# Designing a nanobody against the molybdopterin synthase sulfur carrier subunit

The target was the molybdopterin synthase sulfur carrier subunit from Ixodidae.

Target sequence: MPGWLSVRLLLFANARELAGTSEASLIVPAVLRDVDELKQIIFAAHPKLATLEHSAVIAVNESYIEPGVEVTLRQGDEVAFIPAISGG

Starting nanobody, numbered sequentially rather than by an antibody scheme: QVQLVETGGGLVQAGGSLRLSCVASGGTFIILGMGWFRQAPGKERDFVAGINWIDGTTYYQDSVKGRFTISRDNAKNTVYLQMNSLKPEDTAVYYCKAYPVPVEDPYRFPVVWGRGTLVTVSS

Structure prediction before any mutation:
Amino acid sequence: MPGWLSVRLLLFANARELAGTSEASLIVPAVLRDVDELKQIIFAAHPKLATLEHSAVIAVNESYIEPGVEVTLRQGDEVAFIPAISGG
Amino acid sequence: QVQLVETGGGLVQAGGSLRLSCVASGGTFIILGMGWFRQAPGKERDFVAGINWIDGTTYYQDSVKGRFTISRDNAKNTVYLQMNSLKPEDTAVYYCKAYPVPVEDPYRFPVVWGRGTLVTVSS
């Protein structure tokens, strides 16, 4: 797959319970149109996290990703999946 | 464009079994995952089962564990849901969901839903 690379997915709060882990490797394209596309890749890998789609925010290397902004990822980036309200 | 077609729904008595199939087709793409959701009348669409297509890991909603089995045929871009020990509360429209990545436009990442197939479980 052209332009795909490995990032470190970090899972917090009830996302850990739903995924069964606190971190995982995730294969992603280097460029995504927005954060919602990144969420869908996460859900393809960890389908139970889809229940948190509307409450979770994403941070890359400790910087929150704004909606509607193109996302550029590099090998080894840290992608945090952060539920806004635990237990949902 | 990628399309999903579900088959296998129908009417079955409680305790019975059904097998759903969902085929992804339309163009050249790589699948990241596929799975099943369901929507009962008056309720939201809920996760049922899914497969991470990269490593083959399967996931189940707690209410179906031990009764439902998700499987796949990679060569046919097909996901299956074997539903055993069916209960009236399993009555719903079952939707296939897929995460295809078009080979010619990997920058574009659509989520695709099927049209649904009705499962009715009578007591």
């Amino acid at each position: 797959m052209p332009g795909w690379l490995s990032v470190r997915l970090l899972l917090f709060a009830n996302a850990r319970e739903l995924a069964g882990t606190s971190e995982a490797s995730l294969i992603v394209p280097a460029v995504l149109r927005d954060v919602d596309e990144l969420k869908q890749i996460i859900f393809a890998a960890h389908p139970k996290l889809a229940t948190l789609e509307h409450s979770a925010v994403i941070a890359v290397n400790e910087s929150y990703i704004e909606p509607g902004v193109e996302v550029t990822l590099r090998q080894g980036d840290e992608v945090a999946f952060i539920p806004a309200i635990s237990g949902g | 464009q990628v399309q999903l077609v579900e088959t296998g729904g129908g009417l079955v008595q409680a305790g019975g079994s059904l097998r759903l199939s969902c085929v992804a087709s339309g163009g050249t793409f790589i699948i990241l995952g596929m799975g099943w959701f369901r929507q009962a009348p008056g309720k939201e669409r809920d996760f049922v089962a899914g497969i991470n297509w990269i490593d083959g890991t399967t996931y189940y909603q707690d209410s179906v564990k031990g009764r439902f089995t998700i499987s796949r045929d990679n060569a046919k871009n097909t996901v299956y849901l074997q539903m055993n020990s069916l209960k009236p509360e399993d009555t719903a429209v079952y939707y296939c969901k897929a995460y295809p990545v078009p080979v010619e436009d990997p920058y574009r990442f659509p989520v695709v839903w099927g049209r649904g197939t009705l499962v009715t479980v009578s007591s």

All structures and binding effects described here were predicted by computation, and none was measured.

## CDR2 and CDR3

The first variant, G50->R, N52->D and K97->L, greatly underperformed the starting design in silico. In the parent, CDR2 residue N52 hydrogen-bonded to the backbone of target A45, while G50 and K97 grazed target P47 and Q40, respectively. The variant could not be placed reliably on the target. Arginine may have crowded the site, and aspartate lacks asparagine's hydrogen-bond donor.

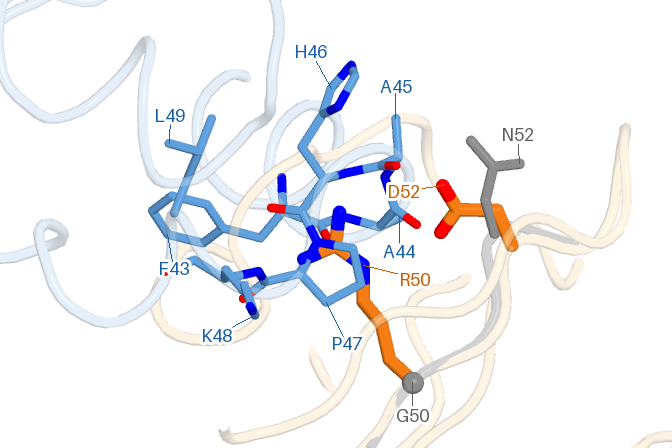
N52->D and G50->R are overlaid on the parent's pose near target A45 and P47, with old side chains gray, new ones orange and target residues blue. The close-ups each come from a single predicted structure, whose polar contacts are dashed; the text follows the consensus of the predictions, so the two can differ.

With V103->L, P106->D and P110->Y in CDR3, predicted affinity rose, and this variant became the parent. The new side chains did little directly: L103 brushed target M1, D106 gave up proline's faint contact with target P2 and W4, and position 110 still had no steady partner. Their neighbors gained more, as binder Y107 packed against target P2 and made a backbone hydrogen bond to W4, which binder F109 now also touched. Replacing the prolines may have let the loop settle differently.

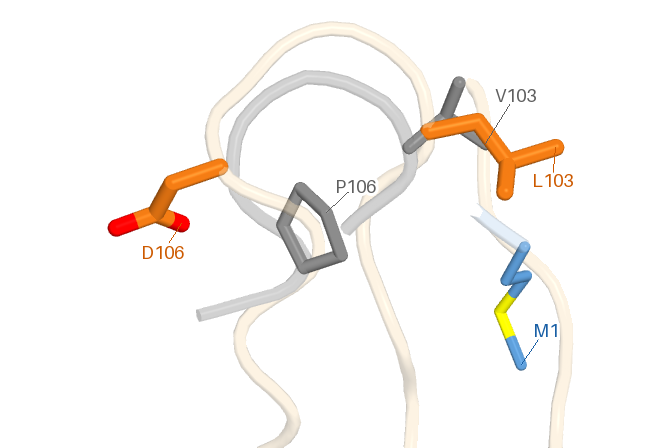
P106->D and V103->L are shown with target M1, the old binder overlaid on the new pose.

## Contacts with the target's N-terminus and helices

Combining L32->Q, Y59->M and R108->Y was expected to reduce affinity sharply. In the parent, CDR1 residue L32 lay against target W4, and CDR2 residue Y59 hydrogen-bonded to the target's A45 backbone while resting on P47 and K48. CDR3 residue R108 formed a salt bridge with target E37, despite lying near the like-charged R33. The variant had no dependable pose, so these losses could not be weighed separately.

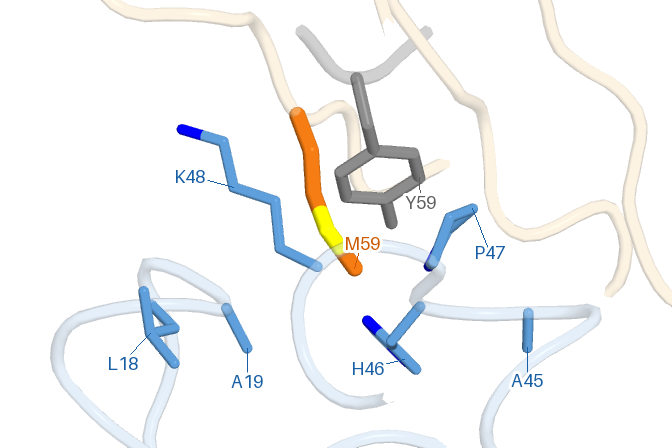
Y59->M is shown with target A45, P47 and K48.

Predicted affinity fell steeply with I30->S in CDR1 and V101->A in CDR3. Both original residues had packed against target M1, and V101 also against W4, but their smaller replacements only skimmed M1. Binder Y107 lost its hold on target P2 and W4, and Y59 its contact with target K48. The nonpolar N-terminal patch probably needed more hydrophobic bulk.

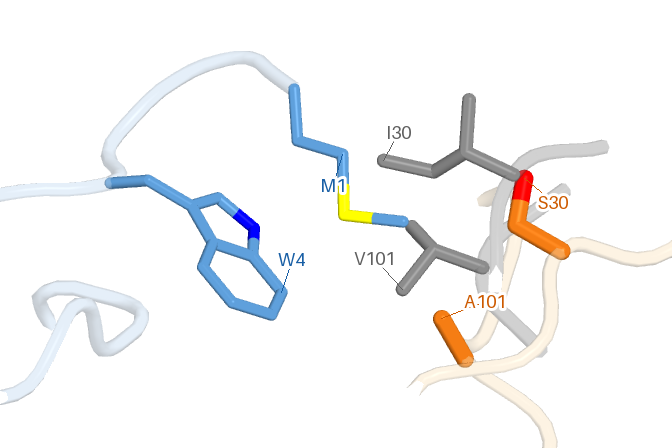
V101->A and I30->S are shown with target M1 and W4.

The pair L32->Y and Y59->F underperformed the parent by a wide margin in silico. Binder Y32 kept leucine's contact with target W4, reached I27, I41 and A44, and hydrogen-bonded to the I27 backbone. Binder F59 still lay on target P47 and K48 but, lacking a hydroxyl, lost the bond to A45. Either that loss or strain from the larger residue at 32 may have outweighed the added contacts.

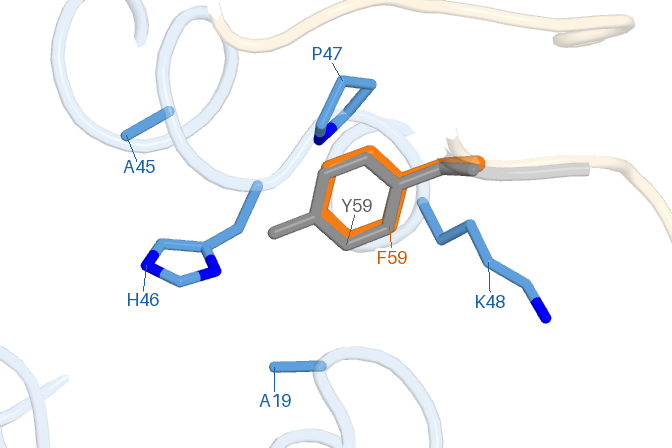
Y59->F is shown with target A45, P47 and K48.

Changing K97->Q and Y99->M in CDR3 lowered predicted affinity severely. The parent's K97 hydrogen-bonded to target Q40, and Y99 spread across Q40, F43 and A44 on the same helix. No convincing pose emerged for the variant. A flexible methionine may have been a poor substitute for a flat ring, and glutamine has less reach than lysine.

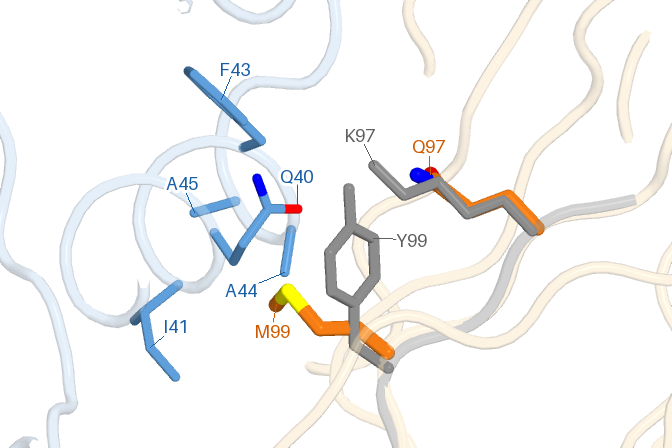
Y99->M and K97->Q are overlaid on the parent's pose beside target Q40, F43 and A44.

Y59->W, K97->R and Y99->T together were expected to reduce affinity greatly. Binder R97 preserved the hydrogen bond to target Q40. Binder W59 kept target P47 and K48 and added A19, but lost the bond to A45, while T99 retained only A44 of tyrosine's partners. New packing elsewhere, including binder L32 against target I41, apparently did not compensate.

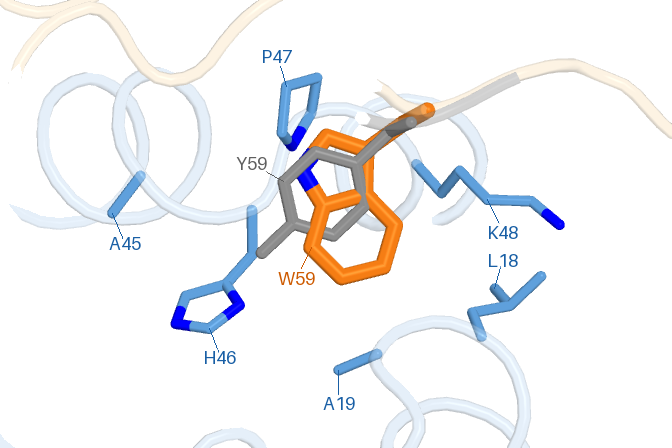
Y59->W is shown with target A19, A45, P47 and K48.

The variant carrying N52->M and R108->Y fell far behind the parent in silico. Methionine could not reproduce binder N52's hydrogen bond to target A45, and tyrosine could not form R108's salt bridge with target E37. The binding position became uncertain, suggesting that removing the like charge beside target R33 did not offset those losses.

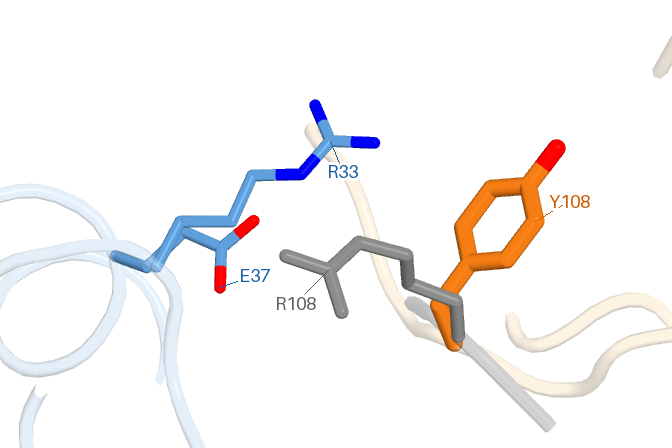
R108->Y is overlaid on the parent's pose near target R33 and E37.

A large drop in predicted affinity followed Y59->F, L103->A and Y107->L. Binder F59 kept target P47 but lost K48 and the A45 hydrogen bond, and A103 lost leucine's light touch on target M1. Binder L107 also let go of M1, yet retained target P2 and the bond to W4, which used the main chain and did not need tyrosine. Thinner packing at both patches may have contributed.

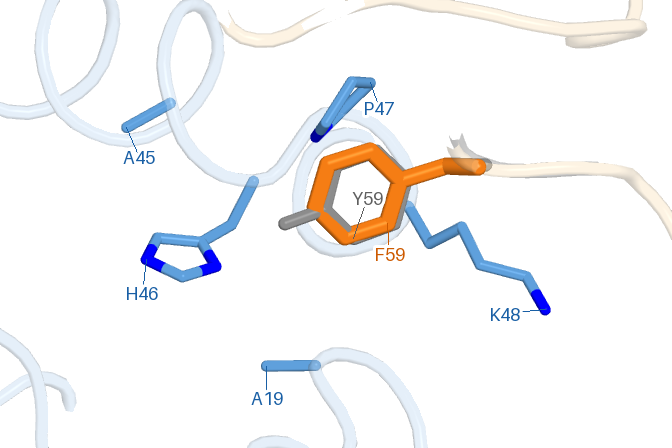
Y59->F is shown beside target A45, P47 and K48.

With K97->L, Y99->S and V101->I, the design underperformed badly in silico. Leucine could not hydrogen-bond to target Q40 as lysine had, and serine was probably too small to cover Q40, F43 and A44. Isoleucine was a milder change at the contact with target M1 and W4, but without a trustworthy pose its effect was unknown.

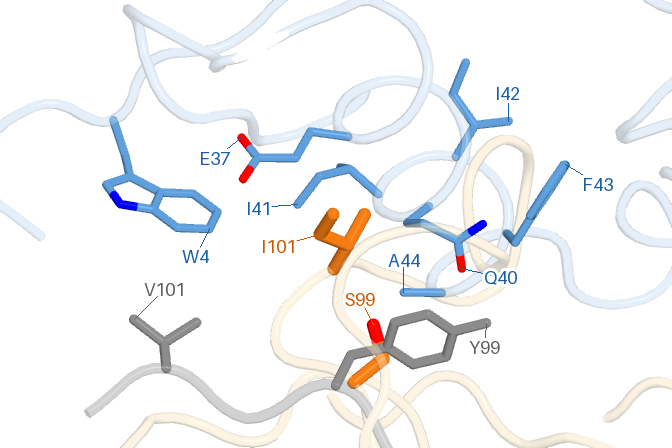
V101->I and Y99->S are overlaid on the parent's pose near target W4, Q40, F43 and A44.

Next came I31->P, Y99->F and R108->N, and predicted affinity fell markedly. CDR1 position 31 had no steady target contact before or after, and binder F99 kept tyrosine's packing partners. Binder N108, however, lost arginine's contacts with target R33 and E37. Nearby Y107 released target P2 and W4, and Y59 lost target K48. A disturbed CDR3 was plausible, though the responsible change was not isolated.

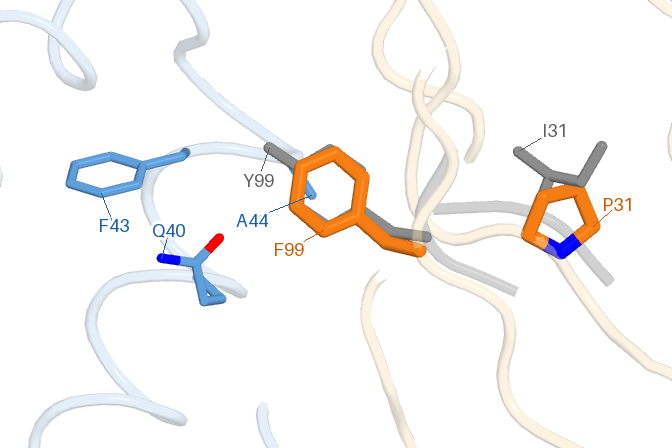
Y99->F and I31->P are shown with target Q40, F43 and A44.

G50->N with F109->I was expected to reduce affinity substantially. Binder N50 pressed against target P47, which glycine had only grazed, while Y59 lost target K48. In CDR3, I109 kept target E37, Q40 and I41 but no longer reached W4. The phenylalanine ring may have mattered because it bridged that tryptophan and the helix.

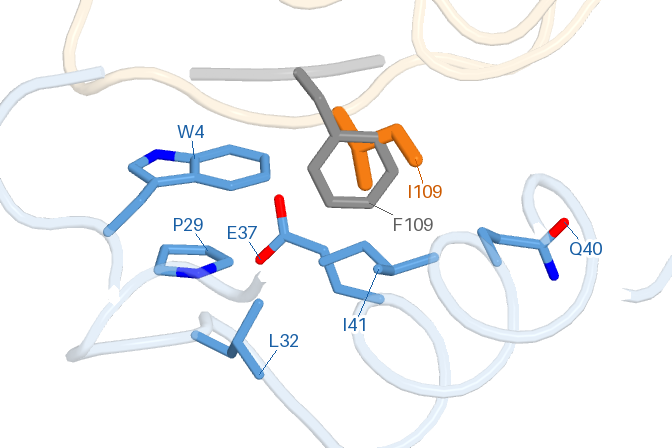
F109->I is shown with target W4, E37, Q40 and I41.

## CDR1 and the neighboring loops

The changes L32->K and L103->S caused a steep fall in predicted affinity. Binder L32 had packed against target W4 and L103 had brushed M1, whereas the variant found no reliable pose. Like the earlier glutamine, lysine at 32 put a polar group into a hydrophobic contact, which was probably costly.

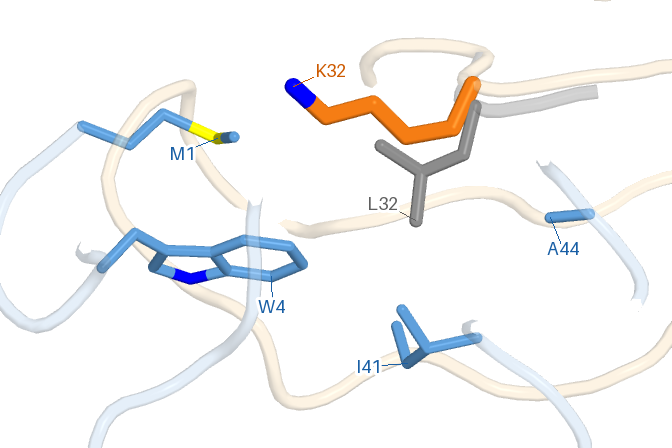
L32->K is overlaid on the parent's pose near target M1, W4, I41 and A44.

A variant with G33->V in CDR1 and G50->Y in CDR2 heavily underperformed in silico. These glycines had lightly touched target A44 and P47, respectively, and the modelled placement became uncertain once both were replaced. Their lack of side chains may have allowed the target to approach closely.

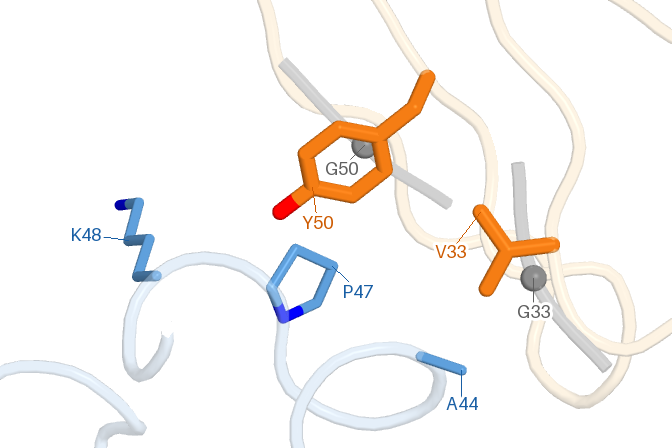
G50->Y and G33->V are overlaid on the parent's pose beside target A44, P47 and K48.

I31->P with P102->I was expected to enhance affinity, and both changes passed into the new parent. Neither the CDR1 nor the CDR3 position touched the target steadily, before or after, so contacts did not explain the gain. Proline restricts the backbone, and these changes may have altered the loops' preferred shapes. The result also suggested that P31 alone had not caused the earlier drop.

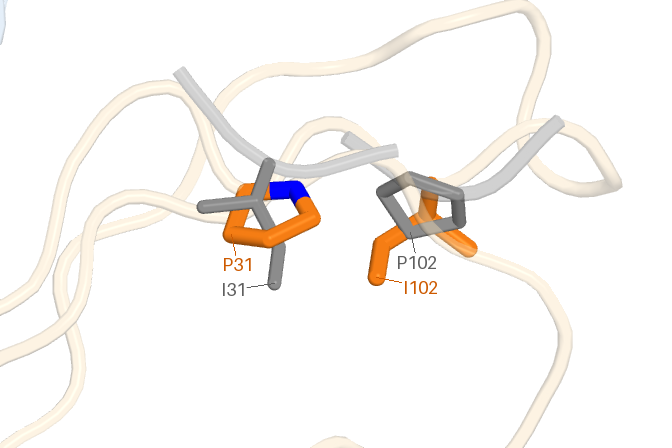
I31->P and P102->I are shown, with no target residue close enough to draw.

Predicted affinity dropped sharply with G33->F, I51->F and R108->E. Binder F33 packed against target A44 and P47, but CDR2 residue F51 lost isoleucine's faint contact with A44. Binder E108 found no steady partner, although it replaced the like charge near target R33. Binder F37, N52 and Y59 lost packing against target A50, A45 and K48, respectively, as though added bulk had pushed the surfaces apart.

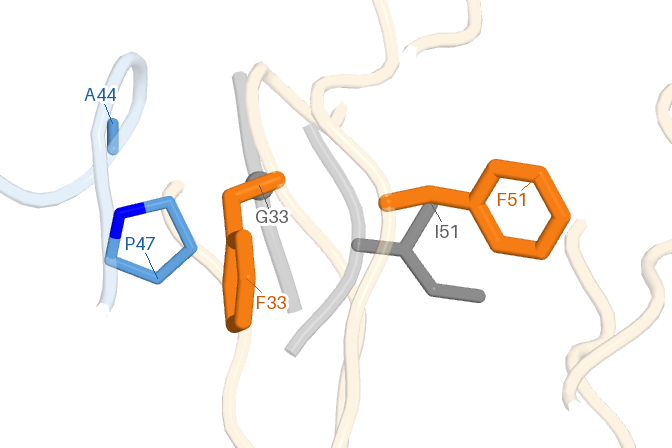
G33->F and I51->F are shown with target A44 and P47.

The combination of L32->F and Y99->L underperformed considerably in silico. Binder F32 added target M1, I41 and A44 to its contact with W4, while L99 exchanged target F43 for I41. Binder F109 lost target Q40 and gained target P29 and L32. As with tyrosine at 32, a larger ring made more contacts, but the accompanying rearrangement may have fitted less well.

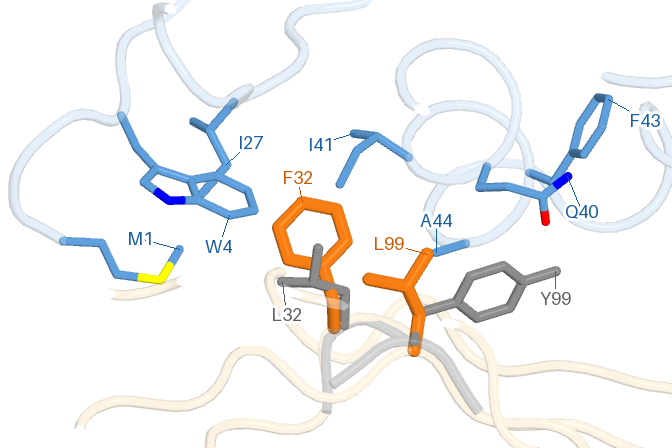
L32->F and Y99->L are shown with target M1, W4, Q40, I41, F43 and A44.

With T58->A in CDR2 and P100->L in CDR3, the variant outperformed the parent in silico and replaced it. Neither position had a steady target contact in either design, leaving the gain without a direct explanation. Both adjoined interface residues, binder Y59 in one case and Y99 and V101 in the other, and may have helped position them.

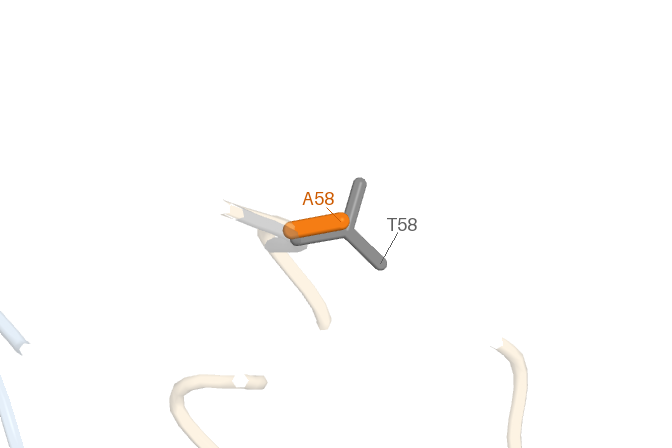
T58->A is shown, with no target residue near enough to draw.

## The complex as a whole

The best design carried I31->P, T58->A, P100->L, P102->I, V103->L, P106->D and P110->Y. Its predicted affinity was far above that of the starting nanobody, and its interface was modelled with confidence.

Final sequence: QVQLVETGGGLVQAGGSLRLSCVASGGTFIPLGMGWFRQAPGKERDFVAGINWIDGTAYYQDSVKGRFTISRDNAKNTVYLQMNSLKPEDTAVYYCKAYLVILEDDYRFYVVWGRGTLVTVSS

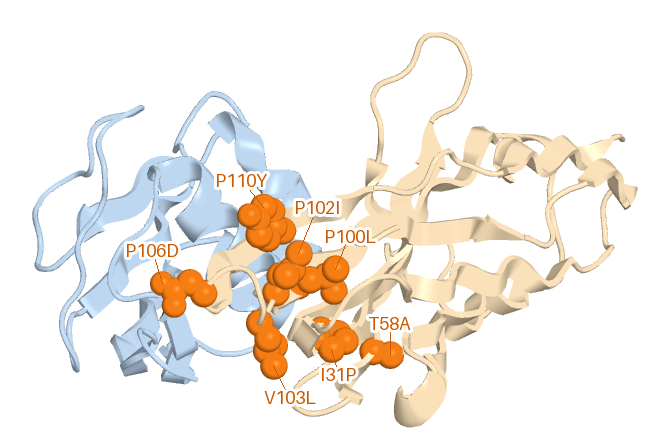
The whole final complex is shown with the target pale blue, the binder pale orange and side chains that differ from the start as orange spheres.

## What the target wanted from a binder

At the target's M1, P2 and W4, the predictions favored hydrophobic cover from binder I30, L32, V101 and Y107, together with Y107's backbone hydrogen bond. Leucine seemed the best fit at 32, since variants with polar or aromatic replacements all had lower predicted affinity.

Along the target helix from E37 to A45, they favored aromatic binder residues Y99 and F109, with F109 also reaching W4, and hydrogen-bond donors at K97 and N52. Target P47 and K48 were covered by binder Y59 and framework F47, with framework D62 forming a salt bridge to K48. Tyrosine at 59 and arginine at 108 were also preferred, although their respective bonds to target A45 and E37 were absent from the final model.

The predictions argued against adding side chains at binder G33 and G50, shrinking the hydrophobic contacts, or treating extra contacts as progress in themselves. Every predicted gain came from changes beside the main contact residues, and each included replacing a CDR3 proline. Because changes always came in groups, these preferences remained inferences, but they favored preserving the contact side chains and tuning the loops that held them.